# Redesigning a nanobody against a DUF4440 protein

The target is a DUF4440 domain-containing protein from Bacteroidota: MKLPGRNNMLLLGLTISLTASAQVSQESELYKTIVELDNTYFTAYNECDMATQAAMYSEDLEFYHDMGGLNTSKEQIIKSIEKNICGKVTRELVEGSVEVHEIPGFGAIEIGMHKFYNNQEPNVASKASKFITVWKNEDSNWKISRVISLHKN

The starting nanobody, numbered sequentially: EVQLVESGGRLVRTGGSLRLSCAASGFTFSTYQMGWFRQAPGKEREVVAAIGRAGKATWHADFVKGRFTISRDNAKNTVYLQMNSLKPEDTAVYYCAASSTTGGPRPEKFDYWGQGTQVTVSS

Predicted complex (target, then binder):
């Protein structure tokens, strides 16, 4: 099939497809930074440290919850976590599941798998679910800008 | 070298109160979540309560809801279980346990265990 006059975009499309595998190395400083930030945030989440969680949210935070919709209020998000999560739910990252994509001039995208445990059912295995966090680099102060939370089986 | 030593278990009447203590040594107490577990004869060990490193995150099993309260004093390396409105079914050996992981009462995440203290609740 010939496409020269019709679509040089197909060649660019193939190039884009090949570059889609260009996540940063797990040995990179950016990868290590994002994984450390994930650990800091979810340690605070698991320990009911609302002040640390609030401090890590950017002012333009958007929280996309596939069962709860969009929330753009830091105050409402913190109140909801305090009411519904603290003491009740524990998050565990799936080891080795994180991939990081640099967004030049802005920050990074974190994609990974995690599990949530109901603390009333400590022996019940949780299924892993995918998450996406968009990290914004504000003058070396990394903040959560977007959270995409998925709870499907 | 790590030690968790429970104390305060004894015989009490139904409706009574009891406070268990667990003294910790051999590790940096403030970096560990703590838990209370119990085991009655012929039954599996079950989690009673857990408390996060700073004492902010607490969890209590539904079967002790409103009756038991976990707390900790990081200056004294001690975790407590205040037990009120005791019932005969609360009769068990109570164990203190410590985990270096964050949040949640997963028994398999607890690295260190005390020897236990007996609580007996009479009719």
């Amino acid at each position: 099939m010939k496409l020269p006059g019709r679509n040089n975009m197909l060649l660019l499309g193939l190039t884009i497809s090949l570059t889609a595998s260009a996540q940063v190395s797990q040995e990179s400083e950016l990868y290590k930074t994002i994984v450390e930030l994930d650990n800091t945030y979810f340690t605070a989440y698991n320990e009911c440290d609302m002040a640390t969680q609030a401090a890590m949210y950017s002012e333009d935070l958007e929280f996309y919850h596939d069962m709860g919709g969009l929330n753009t209020s830091k105050e409402q998000i913190i109140k909801s976590i305090e009411k519904n999560i603290c003491g009740k739910v524990t998050r565990e990252l799936v080891e080795g599941s994180v991939e990081v994509h640099e967004i030049p001039g802005f920050g990074a995208i974190e994609i990974g798998m995690h599990k949530f445990y109901n603390n009333q059912e400590p022996n019940v295995a949780s299924k892993a679910s995918k998450f996406i966090t968009v990290w914004k680099n504000e003058d070396s102060n990394w903040k959560i800008s977007r959270v995409i939370s998925l709870h499907k089986n | 070298e790590v030690q968790l030593v429970e104390s305060g278990g004894r015989l009490v009447r139904t409706g009574g109160s009891l406070r268990l203590s667990c003294a910790a040594s051999g590790f940096t107490f403030s970096t560990y979540q703590m838990g209370w577990f119990r085991q009655a004869p012929g039954k599996e060990r079950e989690v009673v309560a857990a408390i996060g490193r700073a004492g902010k995150a607490t969890w209590h099993a539904d079967f002790v809801k409103g009756r038991f309260t976990i707390s900790r004093d990081n200056a004294k390396n001690t975790v407590y279980l205040q037990m009120n409105s005791l019932k005969p079914e609360d009769t068990a050996v109570y164990y203190c346990a410590a985990s270096s992981t964050t949040g949640g009462p997963r028994p398999e995440k607890f690295d260190y265990w005390g020897q236990g203290t007996q609580v007996t609740v009479s009719s």

All structures and binding changes here come from computer predictions, not measurements.

## Round 1: R53N and G103I

The binder's R53 in CDR2 and G103 in CDR3 both hydrogen-bond to target E47 through their backbones, so can their side chains change? Predicted binding is far weaker, with no reliable placement on the target. Isoleucine may crowd the loop, though either mutation could be responsible. The starting sequence remains the working design.

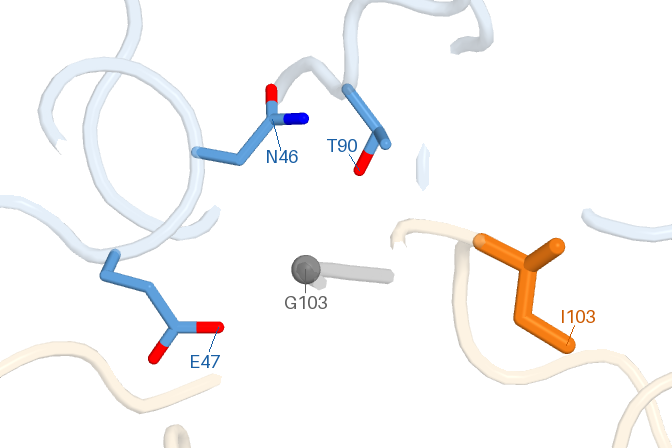
G103I overlaid on the earlier pose, with the old residue gray, the new one orange, and target N46, E47 and T90 blue. Only one of the repeated predictions is pictured each time, with dashes for its possible hydrogen bonds; the text goes by what most predictions agree on, which may be fewer bonds.

## Round 2: T102E and P105L

In CDR3, T102 rests against target helix residues T43, N46 and E47, hydrogen-bonding to N46, while P105 touches target N119. What do glutamate and leucine do here? The variant ranks far lower and is dropped. No dependable complex emerges, but repulsion between the new glutamate and E47 is plausible.

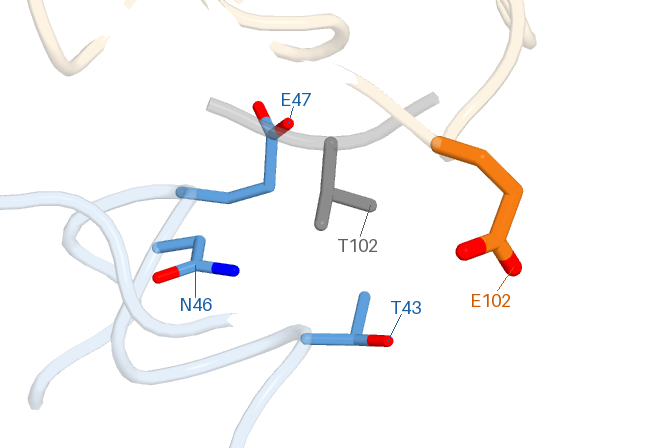
T102E overlaid on the earlier pose beside target T43, N46 and E47.

## Round 3: K56E and K109G

Can the binder spare K56, which grazes target E47 and C48, and K109, which forms a salt bridge with target E92? Predicted binding is greatly reduced and the pose is uncertain, so both lysines stay. Making the binder more negative probably suits this acidic patch poorly.

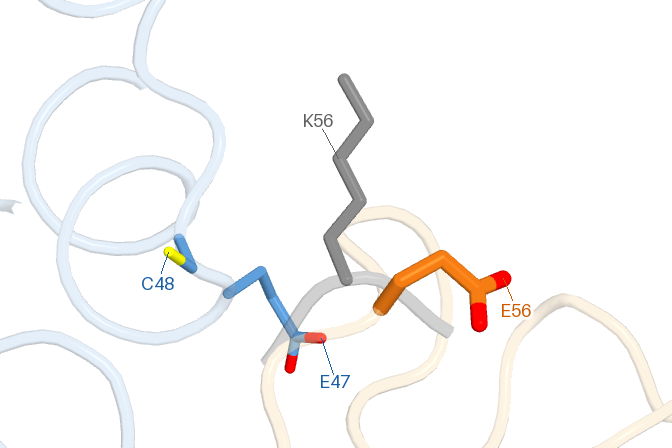
K56E overlaid on the earlier pose near target E47 and C48.

## Round 4: T102H and R106I

What if histidine replaces T102 against the target helix, and isoleucine replaces R106 against target Y117 and P122? This pair ranks much lower and is discarded. Without a convincing pose, the contacts cannot say which mutation does the damage.

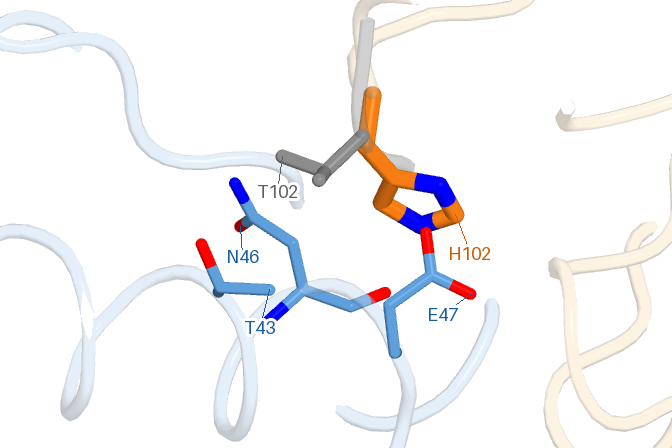
T102H overlaid on the earlier pose, facing target T43, N46 and E47.

## Round 5: G103D and G104H

G103 makes a backbone hydrogen bond to target E47, and G104 only brushes target T90 and N119. Is there room for side chains on these CDR3 glycines? Predicted binding is stronger, and both mutations enter the working design.

The binder shifts, giving up contacts with target C48 and Q120. H104 now lies against target Y117 and bonds to E92 through its backbone. D103 also meets E92, despite their like charges. The new hold on the target's strands seems to outweigh that repulsion.

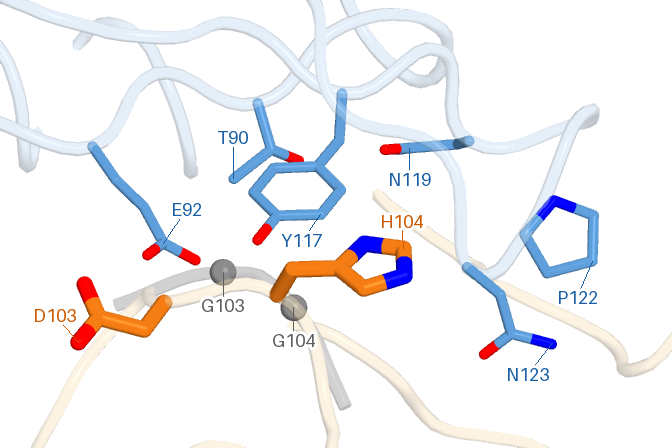
G103D and G104H near target T90, E92 and Y117, with the old binder overlaid on the new pose.

## Round 6: A57Q and T58Q

In CDR2, A57 now scarcely reaches target N46 and C48, and T58 skims target G87 and N119. How do two glutamines fare? The variant ranks higher and becomes the working design.

Q57 nestles against target N46 and G87, hydrogen-bonding to N119 and the backbones of G87 and V89. The salt bridge from binder K109 to target E92 also returns. Q58 stays marginal, so the contacts suggest that Q57's reach helps, although the mutations are not separated here.

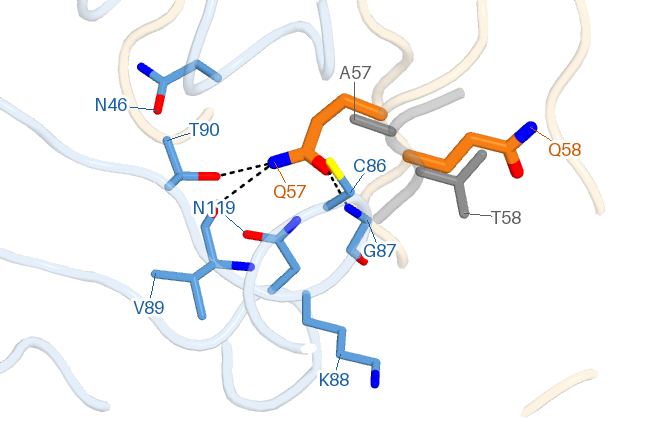
A57Q and T58Q with target N46, G87, V89 and N119.

## Round 7: T102P

T102 touches target E47 and hydrogen-bonds to N46 through both backbone and side chain. Can proline stand in? Predicted binding is weaker, so threonine stays. P102 contacts target T43 and E47, but has neither a hydroxyl nor a backbone NH. Losing the N46 bonds probably costs more than new framework contacts with target N119, P122 and N123 repay.

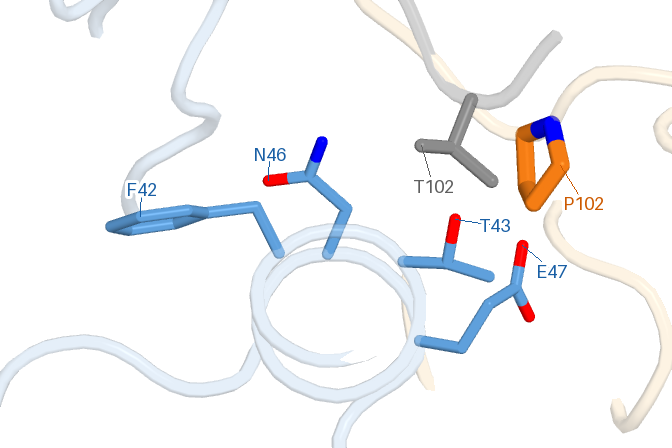
T102P beside target F42, T43, N46 and E47.

## Round 8: T102A and R106F

With T102 bonded to target N46 and R106 now salt-bridged to target E92, what happens when both turn nonpolar? Predicted binding is sharply reduced, and the pair is set aside. There is no trustworthy pose to inspect, but neither new side chain could make those polar links.

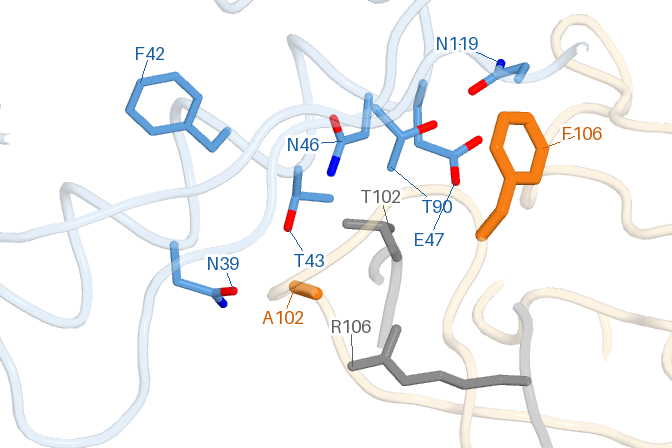
T102A and R106F overlaid on the earlier pose, with target residues including N46, E47 and T90.

## Round 9: K56N and D103N

K56 leans on target C48, and D103 sits against the similarly charged target E92. Does neutral asparagine at both positions matter? Predicted binding is essentially unchanged, and the working design stays as it is.

Both asparagines touch the target only lightly. Binder T102 gains hydrogen bonds to target T43 and E47, while Q57 loses its bond to target V89, so gains and losses may cancel.

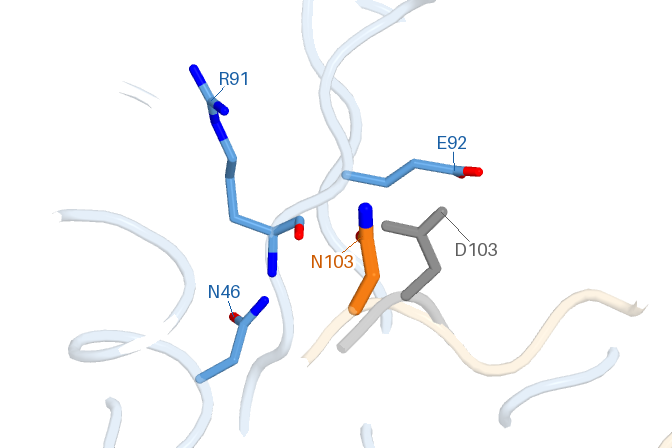
D103N near target N46, R91 and E92.

## Round 10: H104G

H104 contacts target Y117 and P122, and its backbone bonds to E92. Can it revert to glycine? The reversion ranks far lower, so histidine is kept. G104 merely grazes target T90, and binder Q57 loses its bond to target N119. The ring probably both supplies packing and holds the loop's backbone in place.

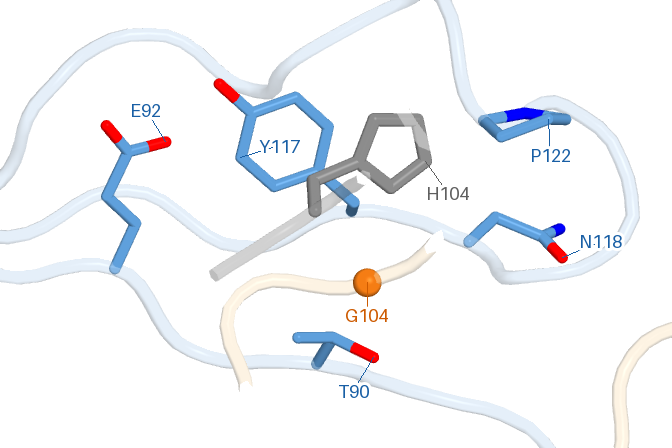
H104G with target T90, E92, Y117 and P122.

## Round 11: G52F

G52 in CDR2 makes only faint contact with target E47. What does a large aromatic ring do there? Predicted binding is much stronger, and F52 joins the working design.

The ring settles against target N46, E47 and T90. Nearby, the backbone of binder A54 gains a hydrogen bond to E47, and Q57 trades contact with N46 for T90. Phenylalanine appears to fill space that glycine leaves empty between the target's helix and strand.

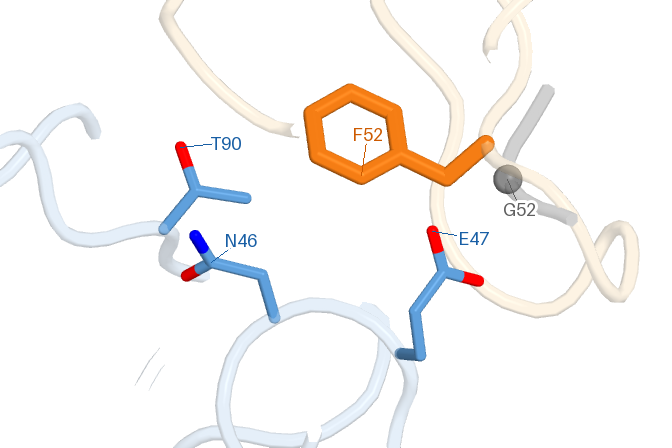
G52F among target N46, E47 and T90.

## Round 12: Q57S

Q57 now hydrogen-bonds to the target backbone at G87, K88 and V89, and touches G87 and T90. Will a shorter polar residue serve? Serine ranks far lower and is not kept. It makes a hydrogen bond to the backbone of target N46 instead, apparently too short to reach glutamine's partners.

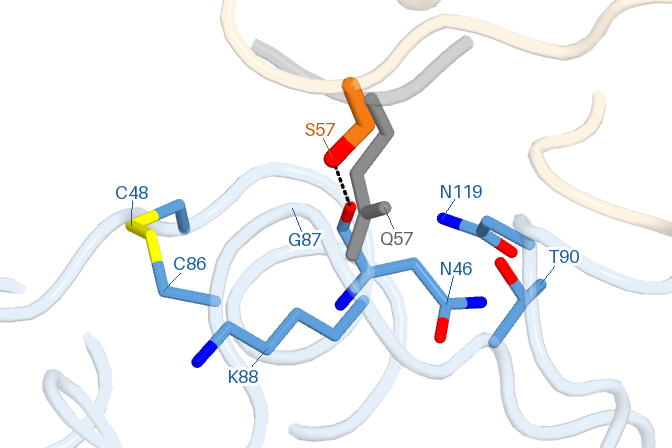
Q57S with target N46, G87, K88 and T90.

## Round 13: D103M

D103 still places its negative charge beside target E92. What about uncharged methionine? Predicted binding is much weaker, and aspartate remains. M103 also lies against E92, so the contacts offer no clear explanation, though a long, greasy side chain may suit this polar spot poorly.

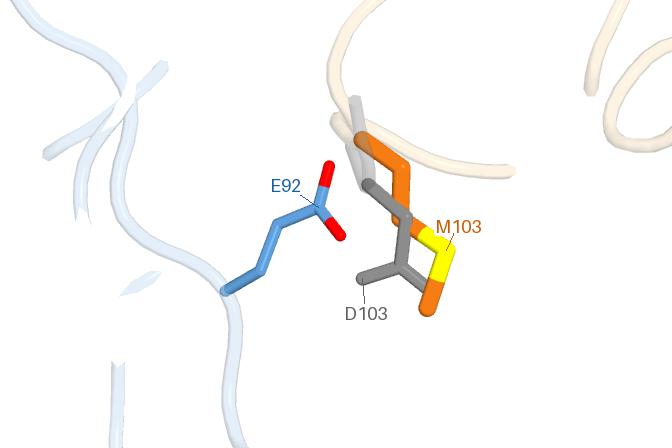
D103M beside target E92.

## Round 14: R53T and D103R

R53 holds target E47 by a salt bridge and a backbone hydrogen bond, while D103 faces target E92. How do threonine and arginine compare? Together they rank far lower, and neither is adopted.

T53 hydrogen-bonds to E47, but the salt bridge goes, as does the bond from binder A54. R103 touches E92 without forming a salt bridge. A looser grip on E47, arginine's bulk at 103, or both could explain the drop.

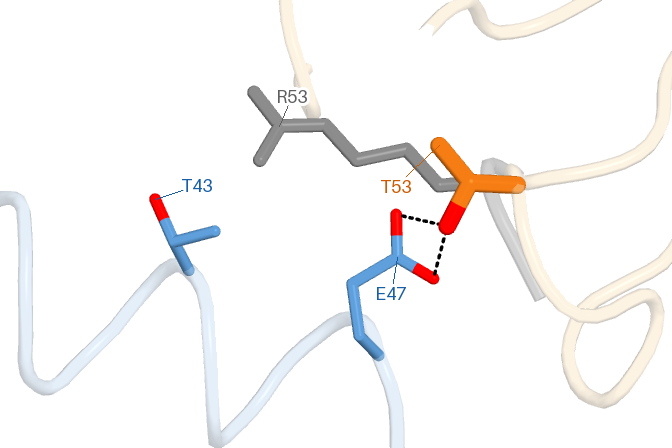
R53T beside target T43 and E47.

## Round 15: F52Y and H104Y

F52 covers target N46, E47 and T90, and H104 meets target E92 and Y117. Can tyrosine take both places? Predicted binding is greatly reduced, leaving the working design unaltered.

Y104 keeps histidine's contacts and adds a hydrogen bond to the backbone of target N123, while binder D62 loses its bond to that residue. Y52 and Q57 both lose their packing against target T90. The larger side chains may disturb a close fit, though their effects cannot be separated.

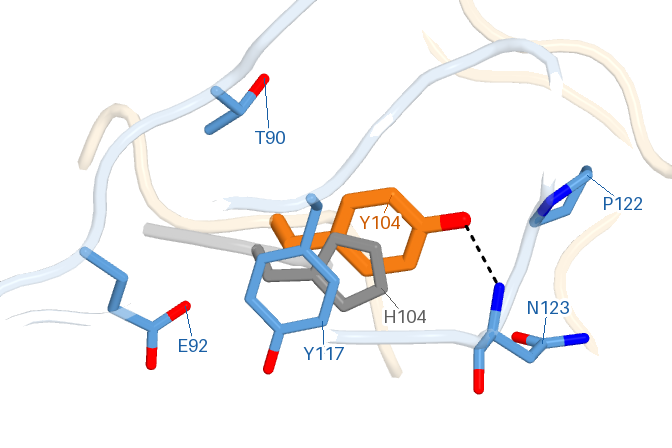
H104Y with target E92, Y117, P122 and N123.

## Round 16: D103G

What if D103, still pressed against target E92, returns to glycine? The variant ranks far lower, so aspartate is retained. G103 only skims target N46 and T90, binder R106 ends up near the positive target K115, and contacts with target T90, N119 and N123 are lost elsewhere. Aspartate may help shape CDR3 in a way that flexible glycine cannot.

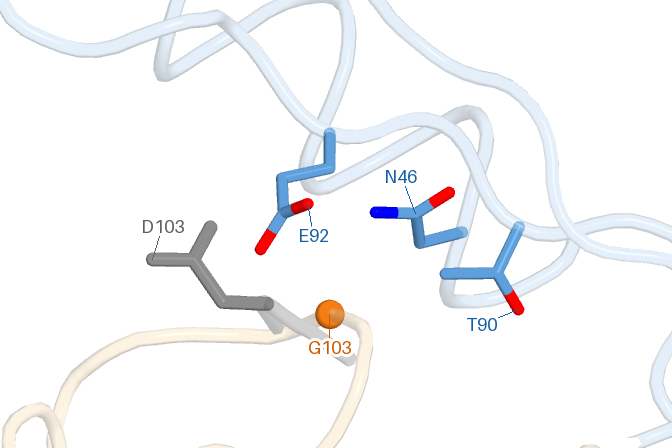
D103G near target N46, T90 and E92.

## The final design

The best design carries G52F, A57Q, T58Q, G103D and G104H. Its interface is confidently modelled, and its predicted binding is far stronger than the starting nanobody's.

Final sequence: EVQLVESGGRLVRTGGSLRLSCAASGFTFSTYQMGWFRQAPGKEREVVAAIFRAGKQQWHADFVKGRFTISRDNAKNTVYLQMNSLKPEDTAVYYCAASSTTDHPRPEKFDYWGQGTQVTVSS

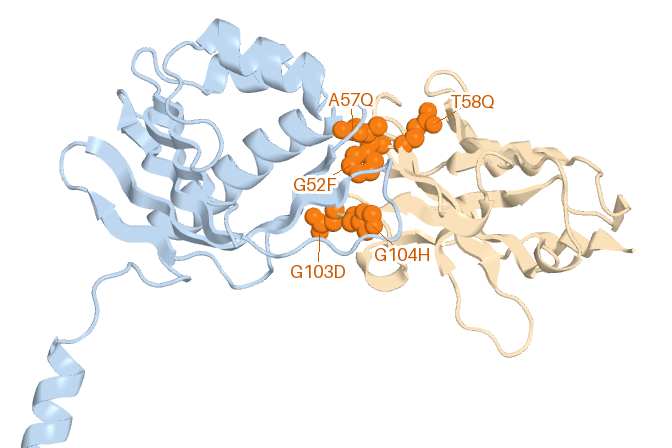
The final complex, with the target pale blue, the binder pale orange and the mutated side chains as orange spheres.

## What this target wants

In CDR2, the predictions favor phenylalanine at 52 to span target N46, E47 and T90, and glutamine at 57 to reach the target backbone from G87 to V89. R53 pairs with target E47, though it is never mutated alone.

In CDR3, they favor threonine at 102 to bond with target N46 and histidine at 104 against target Y117. Position 103 seems to need a compact polar side chain: aspartate, or perhaps asparagine, tested only alongside K56N. R106 and K109 supply positive charge opposite target E92.

The mutations to avoid, by these predictions, are serine at 57, proline at 102, methionine at 103, and glycine at 103 or 104. Paired mutations also caution against enlarging both rings at 52 and 104, or removing the positive residues that bridge to target E47 and E92.